Scientist: The target is oxidized purine nucleoside triphosphate hydrolase: MRSVKATLLYIIKDGRVLLVYKKRGHGEGKWNGIGGKIADGENPLECVIREAREEVGIEVGDIRLHGIIYFYNVYGKDWEVCVFRTSSYEGDISESEEVFPKWFEFSEIPYNDMWEDDKEWLPHLIRGDYFIGNYYFEGDKLVKSELNLVSEEDLLKEYQIFVSDDDE

The starting design is an 88-residue minibinder: MKISEKLSSMSISEKLEVIAEILKSKKSPSIEELEEILEILEEAYKALKEAKEKNDDKEFYSSAISSAAQLILMAQSKLAKKKKKEKQ

This is the structural model for those sequences.
């Protein structure tokens, strides 16, 4: 079964992180980063820029790669996700039909209302660490996790593989 | 004329500035040009990391390393997209 490729973006500024409450679709009812599926003919950076426009009405820049996460068996689907951060955006963050955005102080991040894996890696993203994760699910329940902190150089090598893989 | 030849006399900082302009321009570089750009950027990244270990101005080198890494990410993304398009 072919995995779904997606991106996540976290805006981190002034000691806070922007999260979005998913109103519908995959992850409905949970807080997450800005993100979605990478479209045909799109690279992950183009996806991040498009999703920020569509979901919260902003233009993002200075986008930095901090993680790549492989998810297994999330309601029978596998996912491959590039995780980005930035502090650079223009425009007024606004609600859309898909999401409701909110700034959280780091100590107030609502992990109990997020996917179960987020509490393991999101603190590393906030610290500026680089990581590769493998998270195994049954439905929406996390059953096994492997998180590896890596060098920036090794993460960029993994990214080259991620973007070079062809669909079947 | 190869990009490496055009840039050969420039400092690392000058190379990063020119490459950033190339990658942000409306005209997409060729596959060969992107491969040259990646080689230049990877060499710059390694050299900047080595220079940071030897120098007290850690903030300057950390900033330059971060810029080089961002450009590598951009070049990798463009190269992969361009190779995919040419296979279709």
């Amino acid at each position: 079964m072919r995995s779904v490729k997606a991106t996540l973006l976290y805006i981190i500024k002034d000691g806070r992180v922007l999260l979005v409450y998913k109103k519908r679709g995959h992850g409905e009812g949970k807080w997450n980063g800005i993100g979605g599926k990478i479209a045909d003919g799109e690279n992950p950076l183009e996806c991040v820029i498009r999703e920020a426009r569509e979901e919260v009405g902003i233009e993002v820049g200075d986008i930095r790669l901090h993680g790549i996460i492989y998810f297994y068996n999330v309601y029978g689907k596998d996912w491959e996700v590039c995780v980005f951060r930035t502090s650079s955006y223009e425009g007024d963050i606004s609600e859309s039909e898909e999401v409701f955005p909110k700034w959280f102080e780091f100590s107030e991040i609502p992990y109990n209302d997020m996917w179960e894996d987020d509490k393991e890696w999101l603190p590393h993203l906030i610290r500026g660490d680089y990581f590769i994760g493998n998270y195994y699910f049954e439905g929406d329940k996390l059953v096994k996790s492997e998180l590896n902190l890596v060098s920036e150089e090794d993460l960029l090598k993994e990214y080259q593989i991620f973007v070079s893989d062809d669909d079947e | 004329m190869k990009i490496s030849e055009k840039l050969s006399s420039m400092s690392i900082s000058e190379k990063l500035e020119v490459i950033a302009e190339i990658l942000k321009s409306k005209k997409s570089p060729s596959i060969e040009e992107l491969e040259e750009i990646l080689e230049i950027l990877e060499e710059a990244y390694k050299a900047l990391k080595e220079a940071k270990e030897k120098n007290d101005d850690k903030e300057f080198y950390s900033s330059a390393i971060s810029s080089a890494a961002q450009l590598i990410l951009m070049a990798q993304s463009k190269l992969a997209k361009k190779k995919k398009k040419e296979k279709q």

How does it sit on the target?

Colleague: Mostly through its fourth helix, though every structure and binding change here is computed rather than measured. Binder L73 nestles among target L45, L65, L156 and Y159, while binder I72 and A80 rest against target L156 and V163 respectively. Around them, binder S66, Q70, Q76 and S77 form hydrogen bonds, and K81 and K87 form salt bridges. From the third helix, Y45 hydrogen-bonds to target E152 and K49 pairs with target E153.

Scientist: True or false: K78Y, K84G and K87G together weaken binding.

Colleague: True, predicted binding is far weaker. Position 78 grazes target N43 either way, but G84 gives up light contact with target D165 and D166, and G87 loses the salt bridge to D166. Glycine may also loosen the helix, though no single mutation can be blamed.

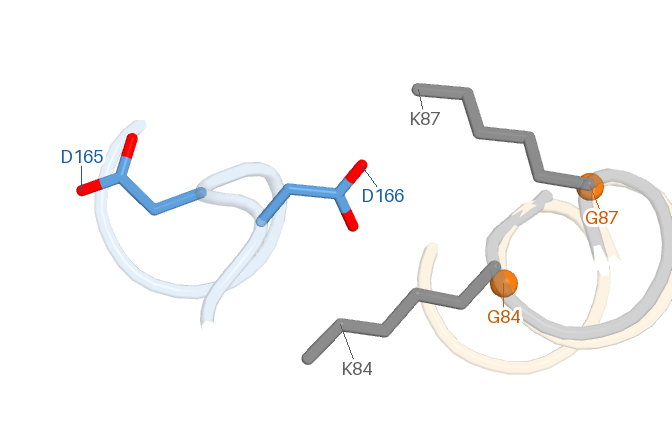
K84G and K87G near target D165 and D166, with old side chains gray, new ones orange and target residues blue. Each close-up shows one of several predicted models, with close polar atoms joined by dashes; the text follows the consensus of the predictions, so the two can differ.

Scientist: Consider E42F, Q76F and S77N. Do they raise, lower or preserve binding?

Colleague: They raise it in the model, making this the running best. E42 has no lasting contact, whereas F42 lies against target E153 and L156. F76 trades a hydrogen bond to target L156's backbone for packing against that residue, and still meets Y159 and Q160. N77, like the serine, hydrogen-bonds to target N43 and Y159, and adds packing against Y159. Covering more nonpolar surface plausibly outweighs binder K81's lost salt bridge to target E46, but the credit belongs to the set.

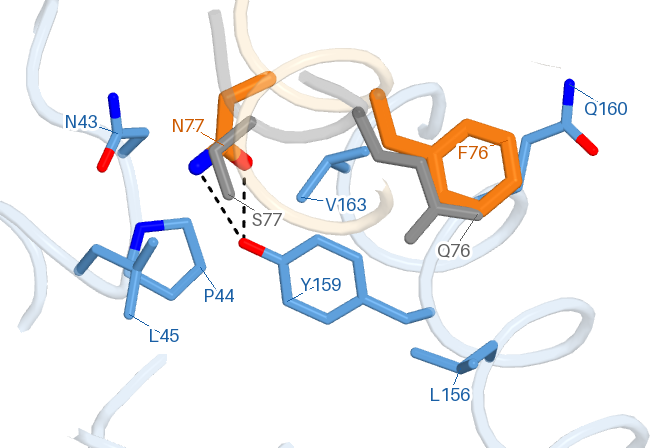
S77N and Q76F with target N43, L156, Y159 and Q160.

Scientist: Characterise the effect of adding I65R.

Colleague: Very unfavourable: modelled binding suffers badly. On the fourth helix, I65 only brushes target R64 and E152. R65 instead hydrogen-bonds to the backbone of target V163, with the binder in a different pose. A long, positive side chain near target R64 may disfavour the original arrangement.

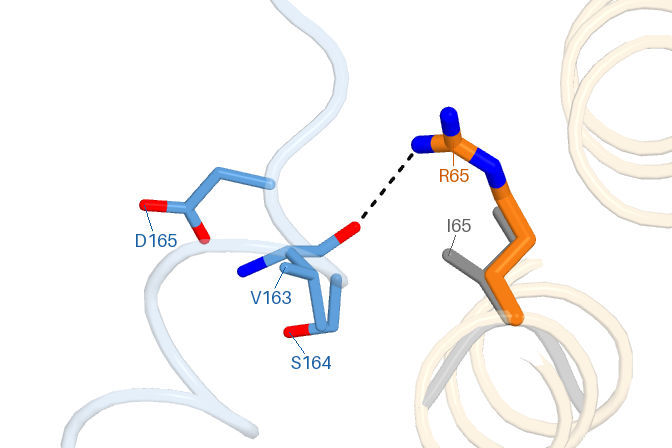
I65R near target V163, S164 and D165, with the old binder laid onto the new pose.

Scientist: Is the L73Q variant going to bind worse than the running best?

Colleague: Yes, far worse by prediction. Glutamine keeps the leucine's contacts with target L156 and Y159 but loses L45 and L65. Binder F76 also leaves target L156, and binder N77 loses its hydrogen bond to target N43. A polar amide probably suits this greasy patch poorly.

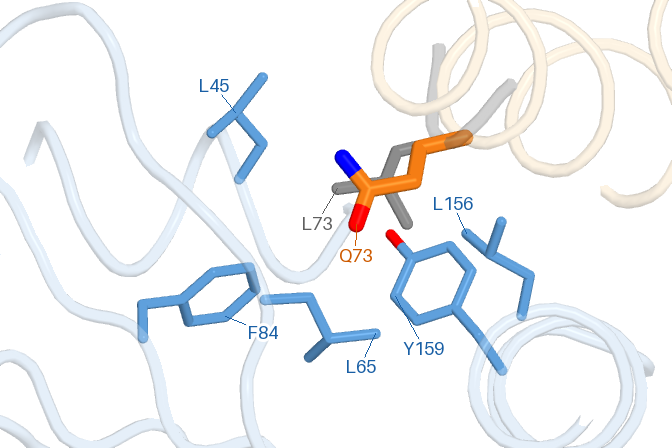
L73Q among target L45, L65, F84, L156 and Y159.

Scientist: What's the verdict on I65V, A69L and A80Y?

Colleague: Unfavourable, with much weaker binding expected. In the running best, I65 and A69 skim the target near E152, and A80 sits against target V163. The variant cannot be placed reliably, so its contacts offer no explanation. Crowding from the two enlarged side chains is only a guess.

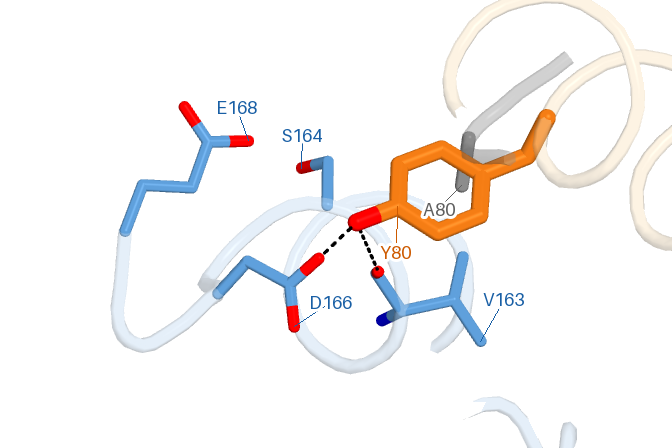
A80Y with target V163, S164, D166 and E168.

Scientist: True or false: K84M alone makes a weaker binder.

Colleague: True, and the computed drop is large. Near the fourth helix's end, K84 hydrogen-bonds to the backbone of target V163. Methionine holds no stable contact, and the pose changes. Its side chain is similarly long but uncharged and cannot donate that bond, suggesting that lysine's tip matters.

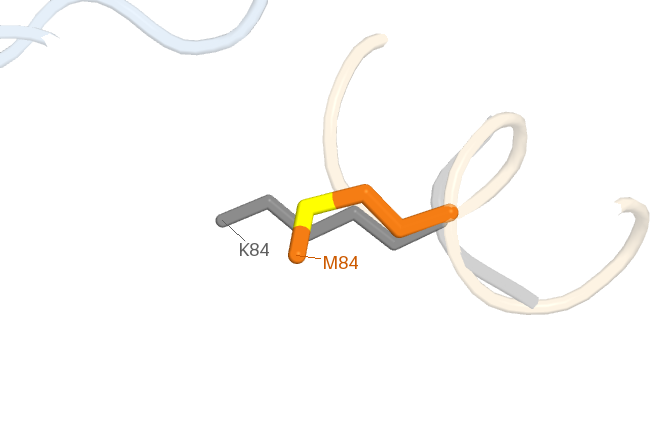
K84M, with the old binder laid onto the new pose.

Scientist: Take S66A, Q70D and K81S. Does binding rise, fall or hold?

Colleague: It is predicted to fall. Q70 rests on target D62 and hydrogen-bonds to the I63 backbone, whereas D70 forms a salt bridge with target R64. Position 66 still only grazes R64, and position 81 stays unengaged. Binder F76 loses target L156, and binder N77 its hydrogen bond to target N43. The new charge pair apparently cannot repay the losses.

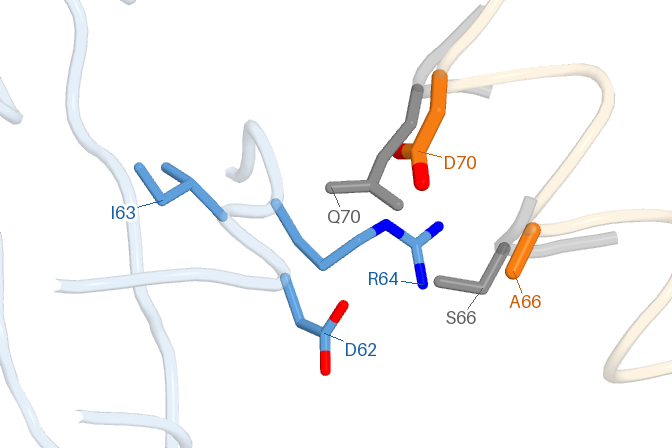
Q70D and S66A beside target D62, I63 and R64.

Scientist: How would you characterise Q70L?

Colleague: Favourable: predicted binding improves, and Q70L joins E42F, Q76F and S77N in the running best. Leucine gives up the contacts with target D62 and I63 to lean on target L45, although binder F76 slips off target L156. It probably extends the hydrophobic patch around binder L73, which glutamine and aspartate are less suited to do.

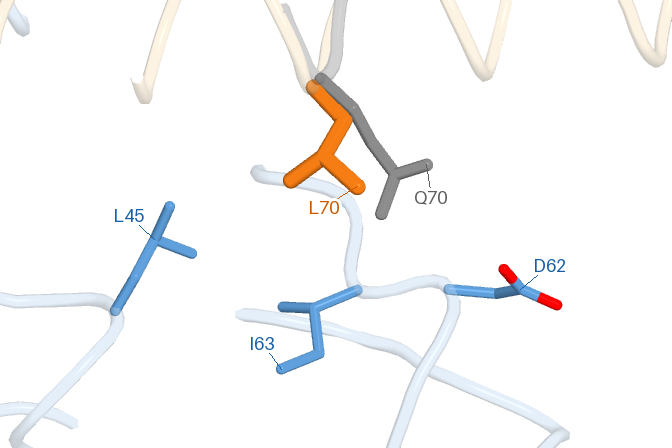
Q70L with target L45, D62 and I63.

Scientist: Will adding K46D, A69L and K84A make that design bind worse?

Colleague: Yes, much worse in the model. K46 lightly touches target E153, and D46 puts a like charge beside it. A84 loses the lysine's hydrogen bond to target V163, along with the packing and salt bridge it now makes with D166. L69 gains firmer contact with target R64 and E152, and binder F76 regains target L156, but binder S66 and L73 lose packing against R64 and L156 respectively. Repulsion, crowding and the lost lysine could all contribute.

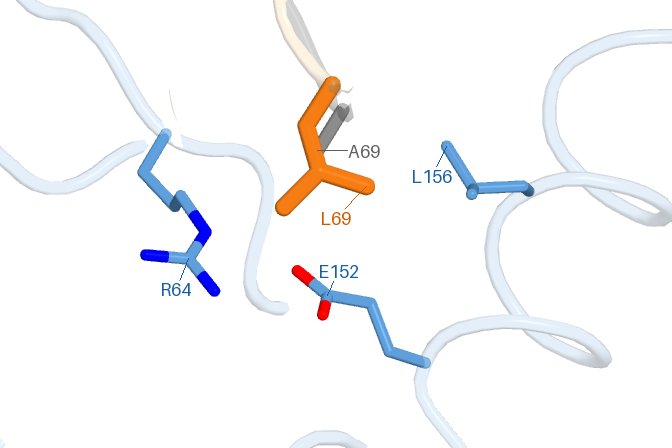
A69L near target R64, E152 and L156.

Scientist: And the verdict on L73I?

Colleague: Neutral. Computed binding is about unchanged, so L73 stays. Isoleucine reaches the same target residues, L45, L65, L156 and Y159, and binder F76 picks up L156. Set beside glutamine, this suggests that the patch needs hydrophobic character but tolerates different branching.

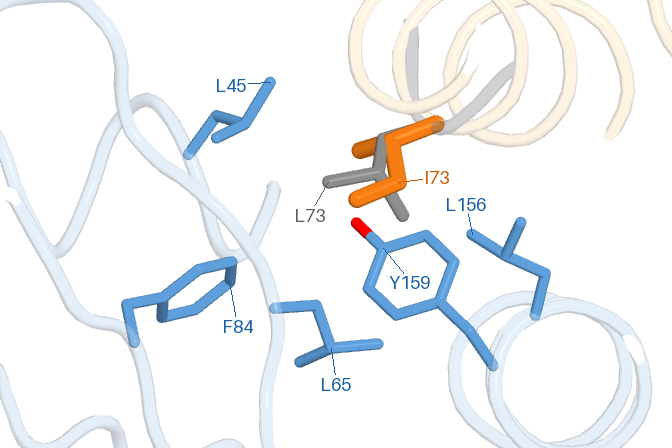
L73I among target L45, L65, F84, L156 and Y159.

Scientist: True or false: F42P, L70F and L79F weaken binding.

Colleague: True, by a wide predicted margin. The pose shifts: position 42 leaves target E153 and L156 to graze N43 and E46, position 70 leaves target L45 to graze L156 and Q160, and position 79 loses its faint contact with target Q160. Proline may distort the third helix, but either new phenylalanine could also be responsible.

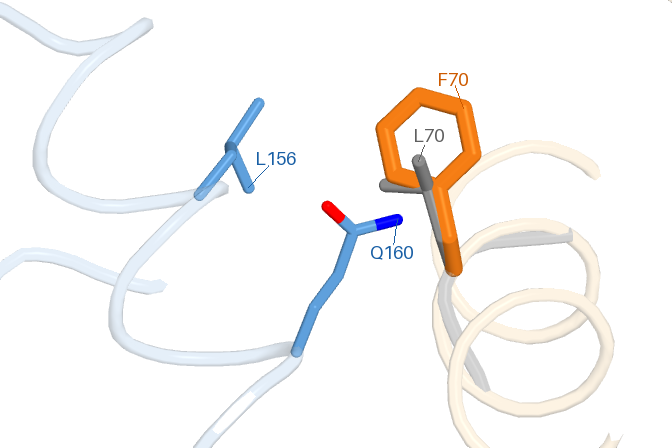
L70F near target L156 and Q160, with the old binder laid onto the new pose.

Scientist: Consider L79A. Does it raise, lower or preserve binding?

Colleague: It lowers predicted binding sharply. L79 hardly reaches target Q160, and the variant has no dependable pose, so the contacts don't explain this. Perhaps the leucine supports the binder's own fold.

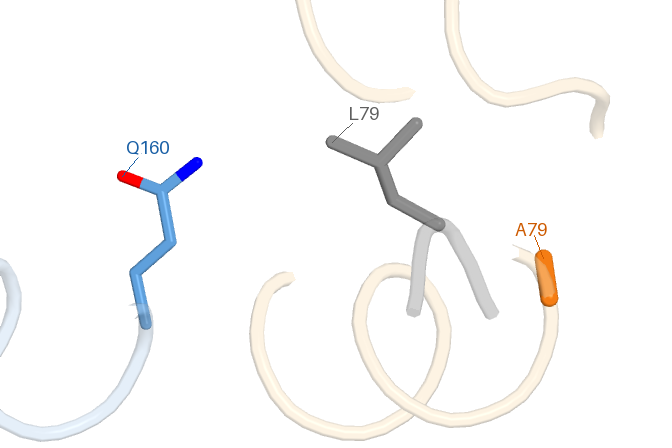
L79A near target Q160, with the variant laid onto the earlier design's pose.

Scientist: Characterise F42L, L79P and K84E together.

Colleague: Strongly unfavourable for modelled binding. No trustworthy placement emerges, so the new contacts are unknown. Proline could break the fourth helix, and glutamate reverses the charge that pairs with target D166. Neither is separated here from the loss of the ring at binder position 42.

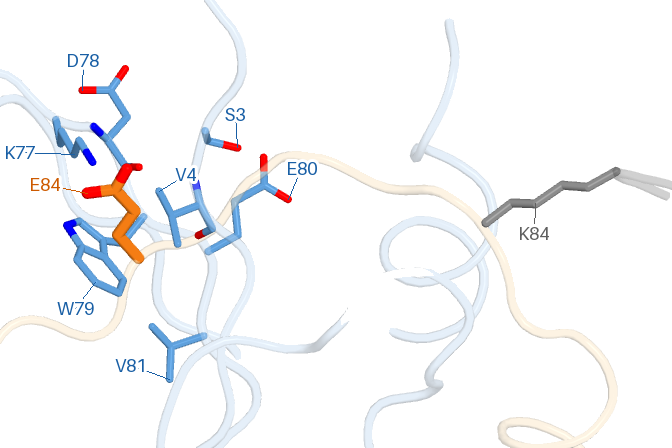
K84E with target S3, V4 and K77 through V81, with the variant laid onto the earlier design's pose.

Scientist: Is a design with F42L, K46G and K84R going to bind worse?

Colleague: No, about equally by prediction, and the running best stands. L42 and G46 make no lasting contact, giving up target E153 and L156, while binder F76 regains L156. R84 keeps the hydrogen bond to target V163's backbone without the D166 salt bridge. A positive hydrogen-bond donor may be enough there, consistent with the poor showing of designs carrying glycine, methionine, alanine or glutamate.

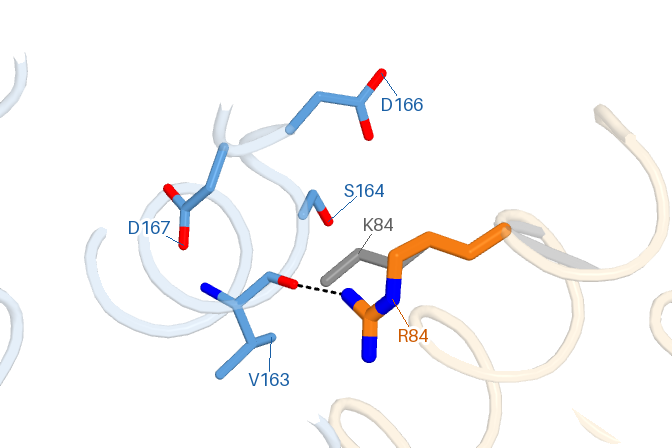
K84R with target V163, S164, D166 and D167.

Scientist: What's the verdict on F42L by itself?

Colleague: Neutral, with little computed change, so F42 stays. Leucine loses the ring's contacts with target E153 and L156, but binder K49 gains a salt bridge to E153 and binder F76 settles against L156, possibly compensating. The ring therefore seems dispensable.

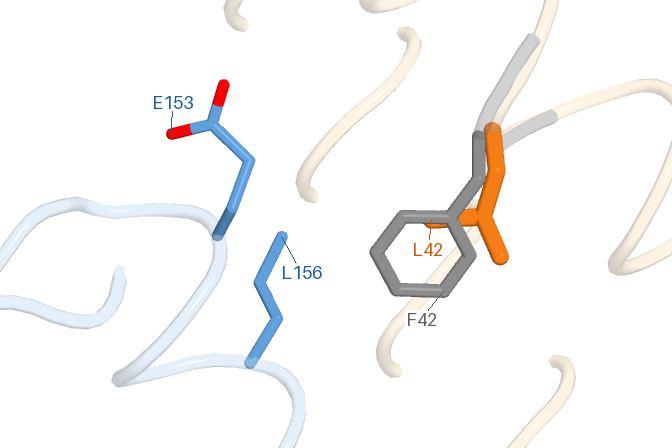
F42L beside target E153 and L156.

Scientist: True or false: S66D, L73I and F76L make a weaker binder.

Colleague: True, it is expected to be weaker. D66 replaces serine's hydrogen bond and packing against target R64 with a salt bridge. I73 keeps the leucine's partners, and L76 still meets target Y159 and Q160. Since L73I alone is neutral, suspicion falls on the cost of stripping water from aspartate, or on the smaller side chain at 76, but the contacts don't settle it.

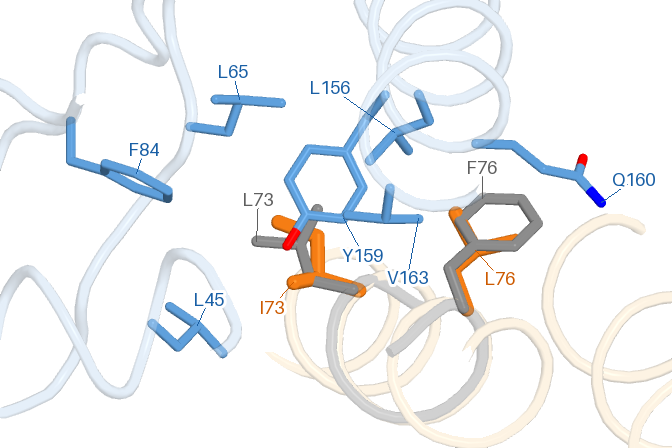
L73I and F76L with target L45, L65, L156, Y159 and Q160.

Scientist: Which design comes out best overall?

Colleague: The one carrying E42F, Q70L, Q76F and S77N. It is predicted to bind better than the start, with a confidently modelled interface: MKISEKLSSMSISEKLEVIAEILKSKKSPSIEELEEILEILFEAYKALKEAKEKNDDKEFYSSAISSAALLILMAFNKLAKKKKKEKQ

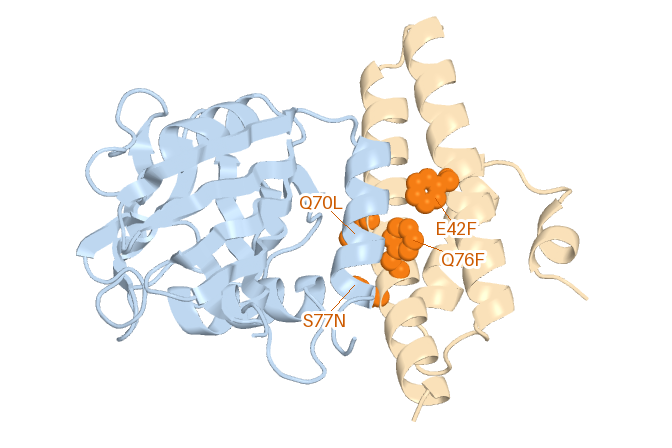
The final complex, with the target pale blue, the binder pale orange and side chains that differ from the start as orange spheres.

Scientist: So what does this target want from a binder?

Colleague: The predictions favour a hydrophobic helix face over target L45, L65, L156 and Y159. On the binder, that means leucine or isoleucine at 73 and leucine at 70, flanked by I72, F76 and A80. Around that core, binder Y45 hydrogen-bonds to target E152, binder S66 to target R64, and binder N77 to target N43 and Y159, though their separate contributions are untested. Position 84 favours lysine or arginine reaching target V163's backbone, while 42 accepts phenylalanine or leucine.

They argue against glutamine at 73, arginine at 65, methionine at 84 and trimming L79 to alanine, despite its slight contact. Designs with helix prolines, leucine at 69 or aspartates facing target R64 also fare poorly, though those mutations only appear alongside others.